# Reading a nanobody interface with a bacterial phosphatase-domain protein

The target is a bacterial protein containing a tyrosine-specific protein phosphatase domain: MWTWSLNWGEITPYIVVGSCPMTPGDIIRIREETGVSALFSLQHDECLAYWKIDAKAMCHAAKKLKLATMRCPIRDFDVPDMRRNLPRAISTLAHLLRSGHRTYVHCTAGLGRSPLTVLGYLILMENVHKDEAIRLILRGRPDAVPAWEALYGACDDLENLYREDISMRAYELYETGVNQDPLMDWTKAKFAVFKKELIKYVVDQTV

The starting binder is a nanobody: DVQLQASGGGSVQAGGSLRLSCVASQNIFRRYQVGWYRQVPGSQRERVALIVHDVLIYAGSVEGRFTISRDNAKNSIYLQMNNLKPEDSAVYYCRAARSSSYWGQGTQVTVSS

Modelled complex:
Amino acid sequence: MWTWSLNWGEITPYIVVGSCPMTPGDIIRIREETGVSALFSLQHDECLAYWKIDAKAMCHAAKKLKLATMRCPIRDFDVPDMRRNLPRAISTLAHLLRSGHRTYVHCTAGLGRSPLTVLGYLILMENVHKDEAIRLILRGRPDAVPAWEALYGACDDLENLYREDISMRAYELYETGVNQDPLMDWTKAKFAVFKKELIKYVVDQTV
Amino acid sequence: DVQLQASGGGSVQAGGSLRLSCVASQNIFRRYQVGWYRQVPGSQRERVALIVHDVLIYAGSVEGRFTISRDNAKNSIYLQMNNLKPEDSAVYYCRAARSSSYWGQGTQVTVSS
């Protein structure tokens, strides 16, 4: 039986991944011991209800400590929901990091949804090769088990959504002749378009 | 119910080789994060080698000497251990993880000087 404990691991100088805070005291401890300036929660309301976490008290505690807070709820153990929400989660993380925050990224245990989000961020926004990205994650969170199928599915969804832009950029690369490989031209164009579109994804998702 | 059975341990002189096998009772290894861990009495279980999707991850102490592989047709994963050292002596456990984890019961590796 899994038992909650507050624990975390540093992935990069600006990204910490960990288990959820359960109380305002846990938020204080996270700030004091990790030095983060932002909290990014992937917990779904169903997780908050199950663990009896008072979301308003947590938000209030974070405000008193002048921590930036963002949420992108994703259902636990729900690969389709992970796939659907990954673009927004990656974009939200990118926004926090580009704003200069050292960010604590969490779900409930910090082993599934939050490592997956950081994996996607490193690959899509920082152009880190998948081998190195997972090595970085497993160095800080040795027990992480990110759902790779959700990431590849989200990439497929983004590719379909932006196919015209990718095609145009791939053709531009083809004209340079640098790669002499249409698949490499496509792949480079794809990730350039993903990064461009994900930077603005959260800004474009207003109420 | 999934069971993992680890085998292939034994006693060997330093510099020798062993091959560990882990067989699953069901066809799960294709879709799971799989690997080998080891434990010396009184210590925490440590990660030795993983297959994460198609990425192979090794502990620094075994890189270049150990090779993890997977045969999905045989529901098996393997650990080829070459140039064994006394500090490699431990009980070796296989693991398959997705939303939950399954562990093998372990196989003893003893490397003598």
């Amino acid at each position: 039986m899994w038992t909650w404990s507050l624990n975390w691991g540093e992935i990069t100088p600006y990204i910490v991944v960990g288990s959820c805070p359960m109380t305002p005291g846990d938020i204080i401890r996270i700030r004091e011991e990790t030095g983060v300036s932002a909290l990014f929660s992937l917990q779904h309301d169903e997780c908050l209800a199950y663990w009896k976490i008072d979301a308003k008290a947590m938000c209030h505690a974070a405000k008193k400590l002048k921590l930036a807070t963002m949420r992108c709820p994703i259902r636990d153990f729900d690969v389709p929901d992970m796939r659907r929400n990954l673009p927004r989660a990656i974009s939200t993380l990118a926004h926090l990091l580009r704003s200069g925050h050292r960010t604590y990224v969490h779900c409930t245990a910090g082993l599934g949804r939050s490592p997956l989000t950081v994996l996607g961020y490193l690959i899509l926004m920082e152009n880190v090769h998948k081998d190195e990205a997972i090595r970085l994650i497993l160095r800080g969170r040795p027990d992480a088990v990110p759902a790779w199928e959700a990431l590849y599915g989200a990439c497929d969804d983004l590719e379909n959504l932006y196919r015209e832009d990718i095609s145009m950029r791939a053709y531009e690369l083809y004209e340079t002749g640098v790669n002499q490989d249409p698949l490499m031209d496509w792949t480079k164009a794809k990730f350039a378009v993903f990064k461009k579109e994900l930077i603005k994804y959260v800004v474009d998702q207003t109420v | 119910d999934v069971q993992l059975q680890a085998s292939g341990g034994g006693s060997v002189q330093a510099g020798g080789s062993l091959r560990l096998s882990c067989v699953a009772s069901q066809n799960i290894f294709r879709r799971y994060q799989v690997g080998w861990y080891r434990q010396v009495p009184g210590s925490q279980r440590e990660r030795v080698a993983l297959i994460v999707h198609d990425v192979l991850i090794y502990a620094g102490s075994v890189e270049g000497r150990f090779t993890i592989s997977r045969d999905n047709a045989k529901n098996s994963i393997y650990l080829q251990m070459n140039n064994l050292k006394p500090e490699d002596s431990a009980v070796y456990y296989c693991r398959a993880a997705r939303s939950s984890s399954y562990w093998g019961q372990g196989t003893q590796v003893t490397v003598s000087s």

The site combines helical target residues, including I134, R135, W148, E149 and Y152, with loop residues F77 and P142 to P146. The nanobody meets it with its three binding loops, CDR1 to CDR3, and framework residue R47. Numbering is sequential along each chain rather than by an antibody scheme.

Every structure and outcome here reflects how a prediction model sees the interface, and none comes from an experiment. Each step changes the reference, the best design so far, and is judged against it.

## 1. Q33F

What happens when Q33F puts an aromatic ring in CDR1? The predicted effect is negative. Q33 hydrogen-bonds to the backbone of target A144 and rests against V145. Phenylalanine cannot form that bond, a plausible cause, though the variant's placement is too uncertain to show new contacts.

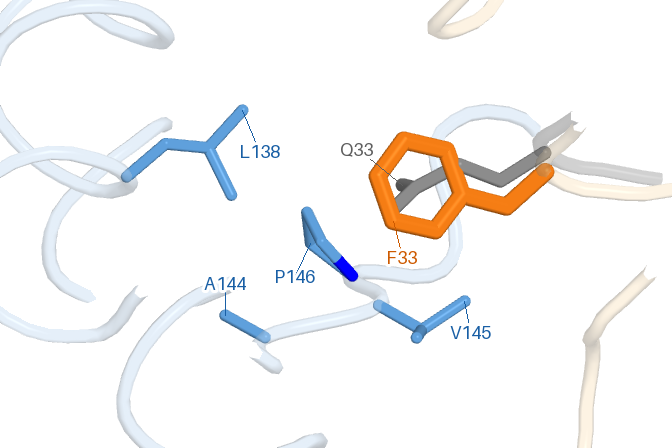
Q33F overlaid on the earlier pose near target A144 and V145, with the old side chain gray, the new one orange and target residues blue. The close-ups each come from a single predicted structure, whose polar contacts are dashed; only those that persist from model to model count as bonds in the text.

## 2. L56F

Does a ring in CDR2, through L56F, make a difference? It is predicted to be tolerated, and the reference stays. Both residues hydrogen-bond to target R135 through their backbone, so the side chain probably matters little to this contact.

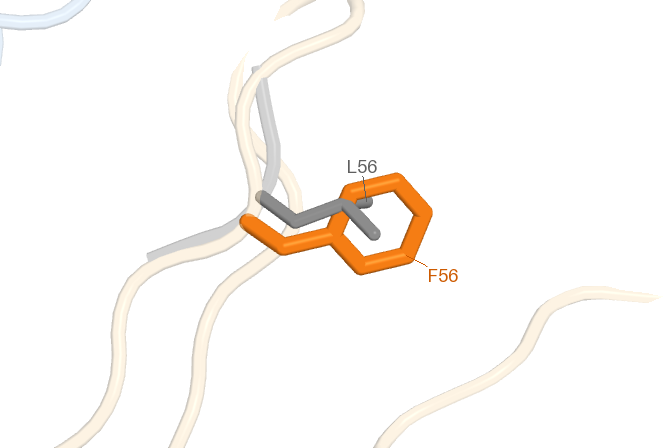
L56F, with no target residue close enough to be drawn.

## 3. R95P

How does CDR3 take R95P? The variant is a far poorer predicted binder. R95 forms a salt bridge with target D143, whereas the proline variant has no reliable binding arrangement. Proline removes the positive charge and restricts the backbone, and either could contribute.

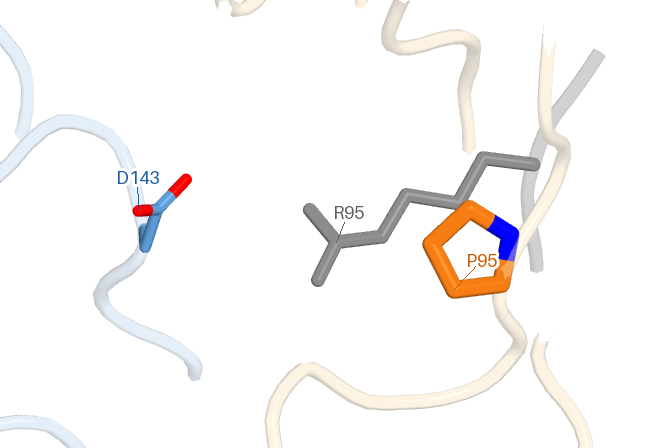
R95P beside target D143.

## 4. V52L

What does one more carbon do in CDR2, with V52L? It is predicted to impair binding severely. V52 nestles against target I134 and W148, and with leucine the binder cannot be placed with confidence. The space may be too tight for a longer side chain.

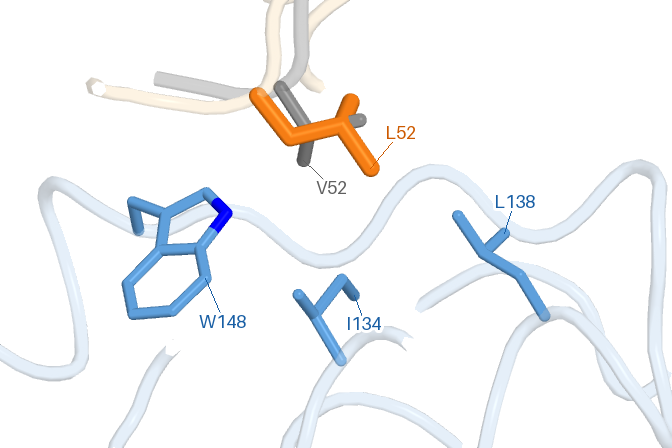
V52L among target I134, L138 and W148.

## 5. V52T

And if V52T puts a hydroxyl at the same position? This is a far better predicted binder, and it becomes the reference. Threonine, about the size of valine, keeps the packing against target I134 and makes a hydrogen bond to W148. Tryptophan is largely hydrophobic but has a ring NH, so the gain likely comes from giving it a polar partner without adding bulk.

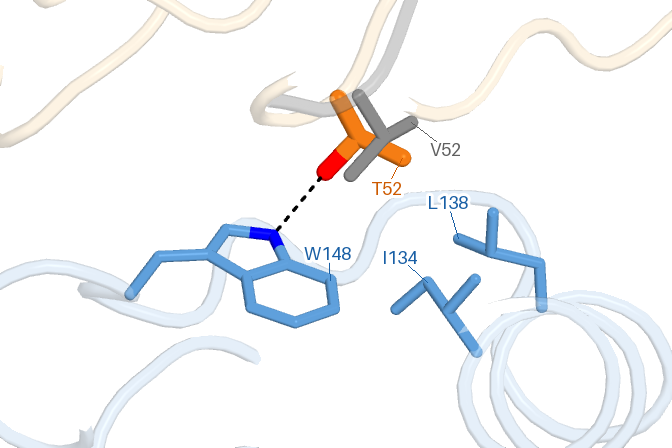
V52T among target I134, L138 and W148.

## 6. R98K

Does it matter if R98K exchanges one positive residue for another in CDR3? The predicted effect is neutral, so R98 stays. Both form a salt bridge with target E149, suggesting that charge counts for more than exact shape here.

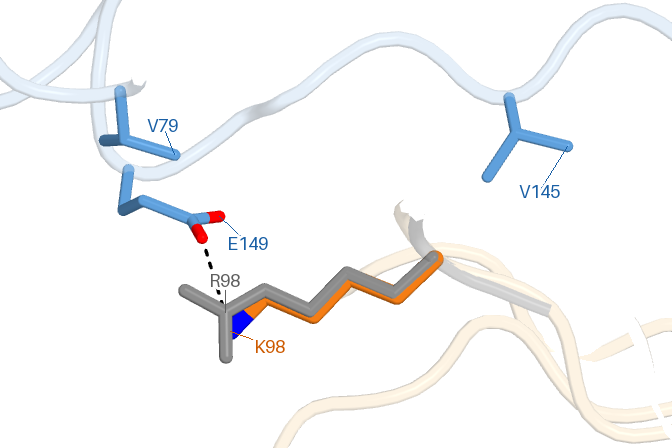
R98K near target V79, V145 and E149.

## 7. S99D

What about a negative charge next door, from S99D? Predicted binding is essentially unchanged, and the change is not kept. Aspartate lies against target F77 as serine does, and its charge gains no evident partner.

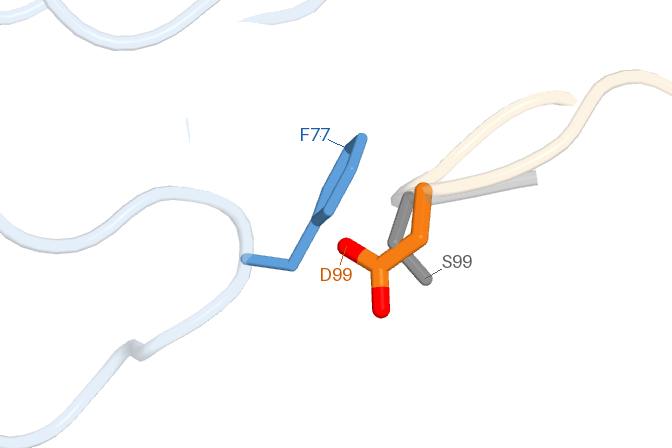
S99D beside target F77.

## 8. R98S

How does a short, neutral side chain fare in R98S? It is predicted to be damaging. The salt bridge to target E149 disappears, and serine only grazes V145. Since lysine is tolerated, the likely requirement is a positive charge with enough reach.

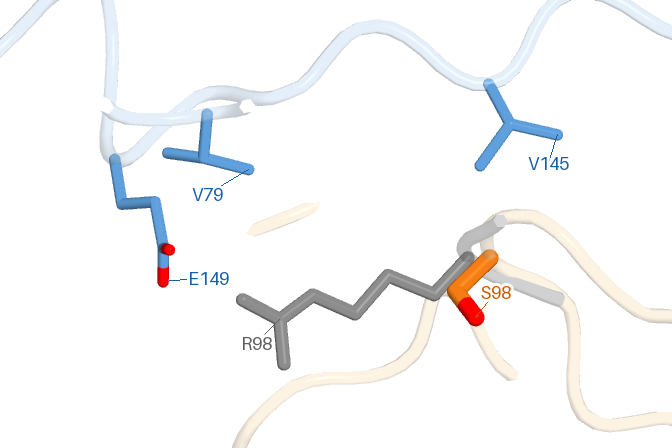
R98S near target V79, V145 and E149.

## 9. H53G

What follows when H53G removes a CDR2 side chain altogether? The change is predicted to improve binding and joins T52 in the reference. H53 sits against target W148 and Y152 and hydrogen-bonds to the latter, while glycine hardly reaches W148. Elsewhere, binder V55 gains contact with target K130, and binder L56 loses its backbone bond to R135.

These contacts do not readily explain the gain. Glycine may let the loop adopt a shape that is less accessible to other residues.

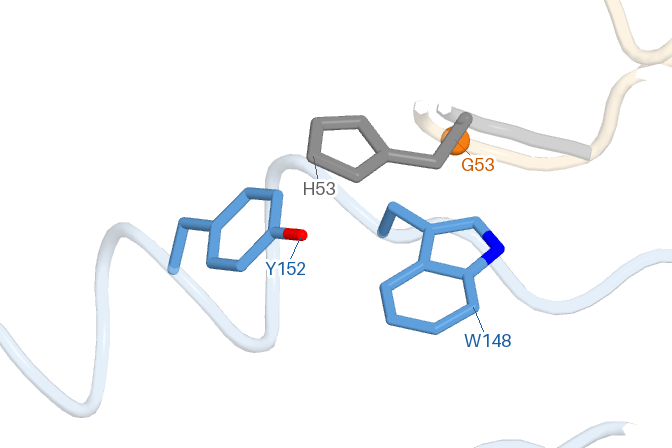
H53G beside target W148 and Y152.

## 10. T52D

What if T52D replaces the hydroxyl side chain with an acidic one? The predicted effect is strongly negative. T52 touches target I134 and bonds to W148, but no dependable pose emerges with aspartate. Although aspartate can accept hydrogen bonds, burying its charge among hydrophobic neighbours is probably too costly.

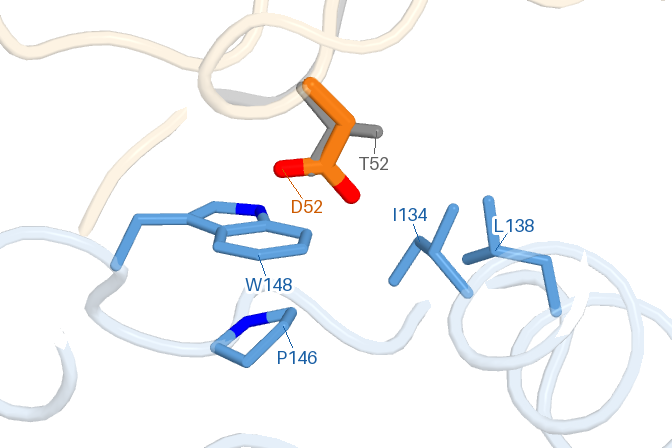
T52D among target I134, L138, P146 and W148.

## 11. I57Q

How does CDR2 respond to the polar change I57Q? The result is a much poorer predicted binder, with an uncertain position on the target. I57 leans against target R135. Arginine has a hydrocarbon stem beneath its charged tip, which may suit isoleucine better than a flexible, polar glutamine.

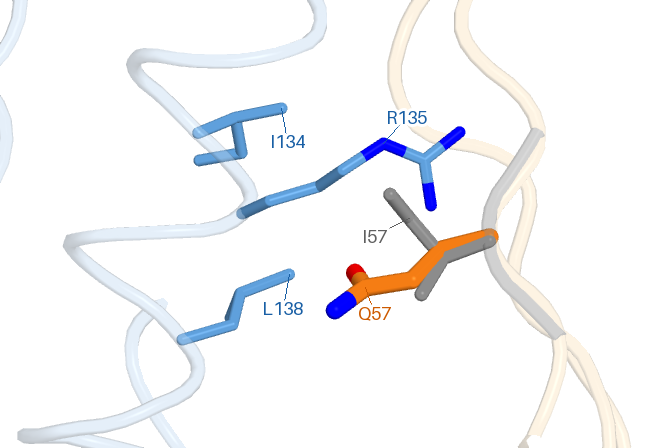
I57Q overlaid on the earlier pose near target I134, R135 and L138.

## 12. G53S

What comes of adding a small side chain with G53S? It is predicted to impair binding, so glycine stays. Serine makes fuller contact with target W148 and hydrogen-bonds to Y152, but binder V55 loses its own contact with W148. Both serine and histidine bond to Y152 yet trail glycine, suggesting that the fit of the whole loop outweighs that bond.

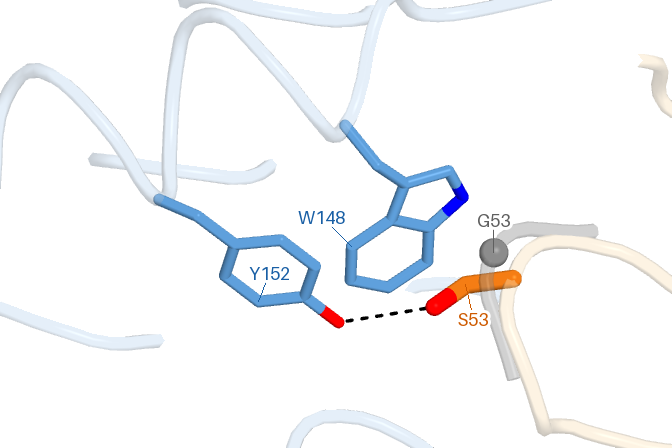
G53S beside target W148 and Y152.

## 13. S99F

Does an aromatic residue in CDR3, from S99F, alter the picture? It is predicted to be advantageous and enters the reference alongside T52 and G53. The partner is still target F77, but a phenyl ring can offer it more nonpolar surface than serine or aspartate, which plausibly explains the gain.

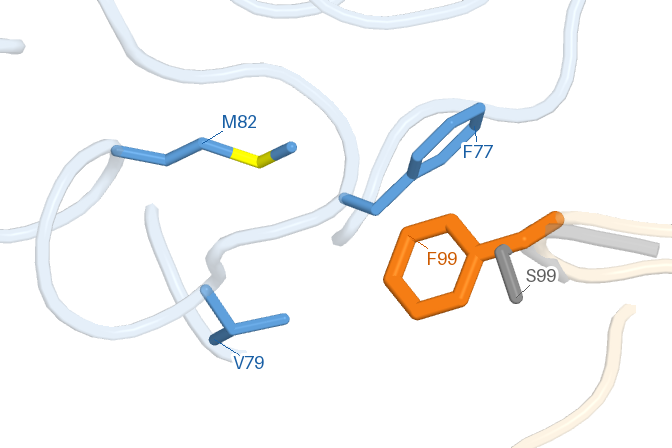
S99F near target F77, V79 and M82.

## 14. L50F

What does enlarging a CDR2 residue with L50F do? The variant is a poorer predicted binder. L50 only brushes target L138, whereas phenylalanine packs against it. Binder I57 also reaches L138, and L56 regains its backbone bond to target R135. These added contacts leave the decline unexplained, though the ring might strain its surroundings.

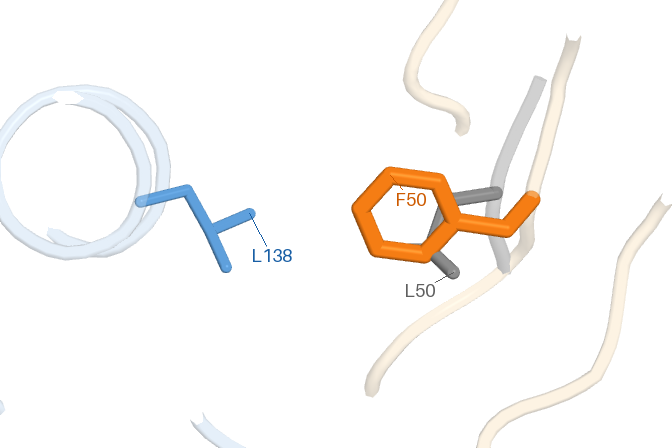
L50F beside target L138.

## 15. T52K

How does a long, positive side chain fare in T52K? It is predicted to be highly damaging. The variant has no trustworthy pose in which to look for replacements for threonine's contacts with target I134 and W148. Lysine plausibly combines the excess length of leucine with the cost of burying a charge.

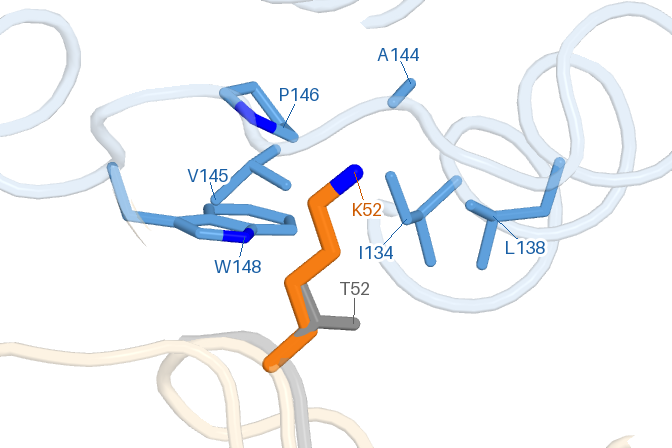
T52K overlaid on the earlier pose near target I134, L138, P146 and W148.

## 16. V55Y

What happens when V55Y brings tyrosine into CDR2? The predicted effect is negative, and valine remains. V55 fits against target K130, D131, I134 and W148. Tyrosine keeps the other partners but loses I134, so a compact, branched side chain seems to suit this spot better.

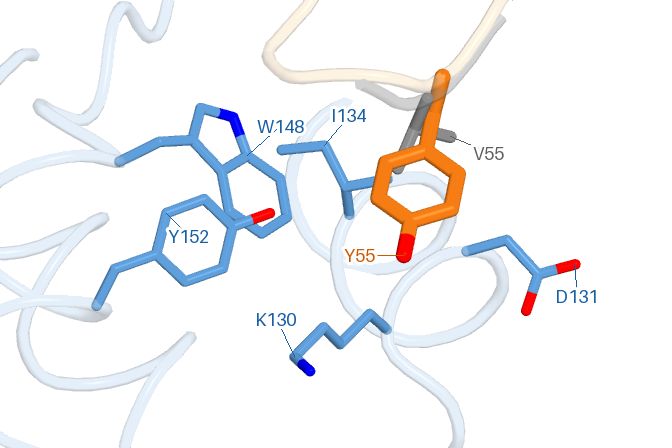
V55Y among target K130, D131, I134, W148 and Y152.

## The resulting design

The best design overall comes from step 13 and carries T52, G53 and F99 through the changes V52T, H53G and S99F. It is a far better predicted binder than the start, and its interface is modelled with confidence.

Its sequence is: DVQLQASGGGSVQAGGSLRLSCVASQNIFRRYQVGWYRQVPGSQRERVALITGDVLIYAGSVEGRFTISRDNAKNSIYLQMNNLKPEDSAVYYCRAARFSSYWGQGTQVTVSS

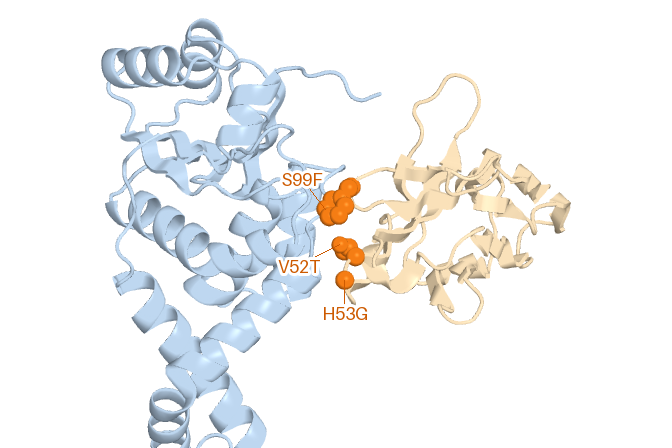
The whole final complex, with the target pale blue, the binder pale orange and side chains that differ from the start as orange spheres.

## What this target wants from a binder

Against the target's helices, the predictions favor a compact CDR2. Binder position 52 does best with threonine, which is small, uncharged and able both to touch target I134 and to hydrogen-bond to W148. Glycine is preferred at 53, with branched hydrophobic residues at 55, against target I134 and W148, and at 57, against R135.

In CDR3, they favor arginine at 95 for target D143, arginine or lysine at 98 for E149, and phenylalanine at 99 for F77. In CDR1, glutamine at 33 supplies a hydrogen bond to the target backbone. The final model also pairs binder R47 with target L138 and P142, D54 with target Y152, and A97 with target V145, though no step tests these positions.

The predictions argue most strongly against extra length or charge at 52, glutamine at 57 and proline at 95. They also disfavor the aromatic residues tried at 33, 50 and 55, and loss of the charge at 98. As positions 50 and 53 show, additional contacts alone do not make a better predicted binder.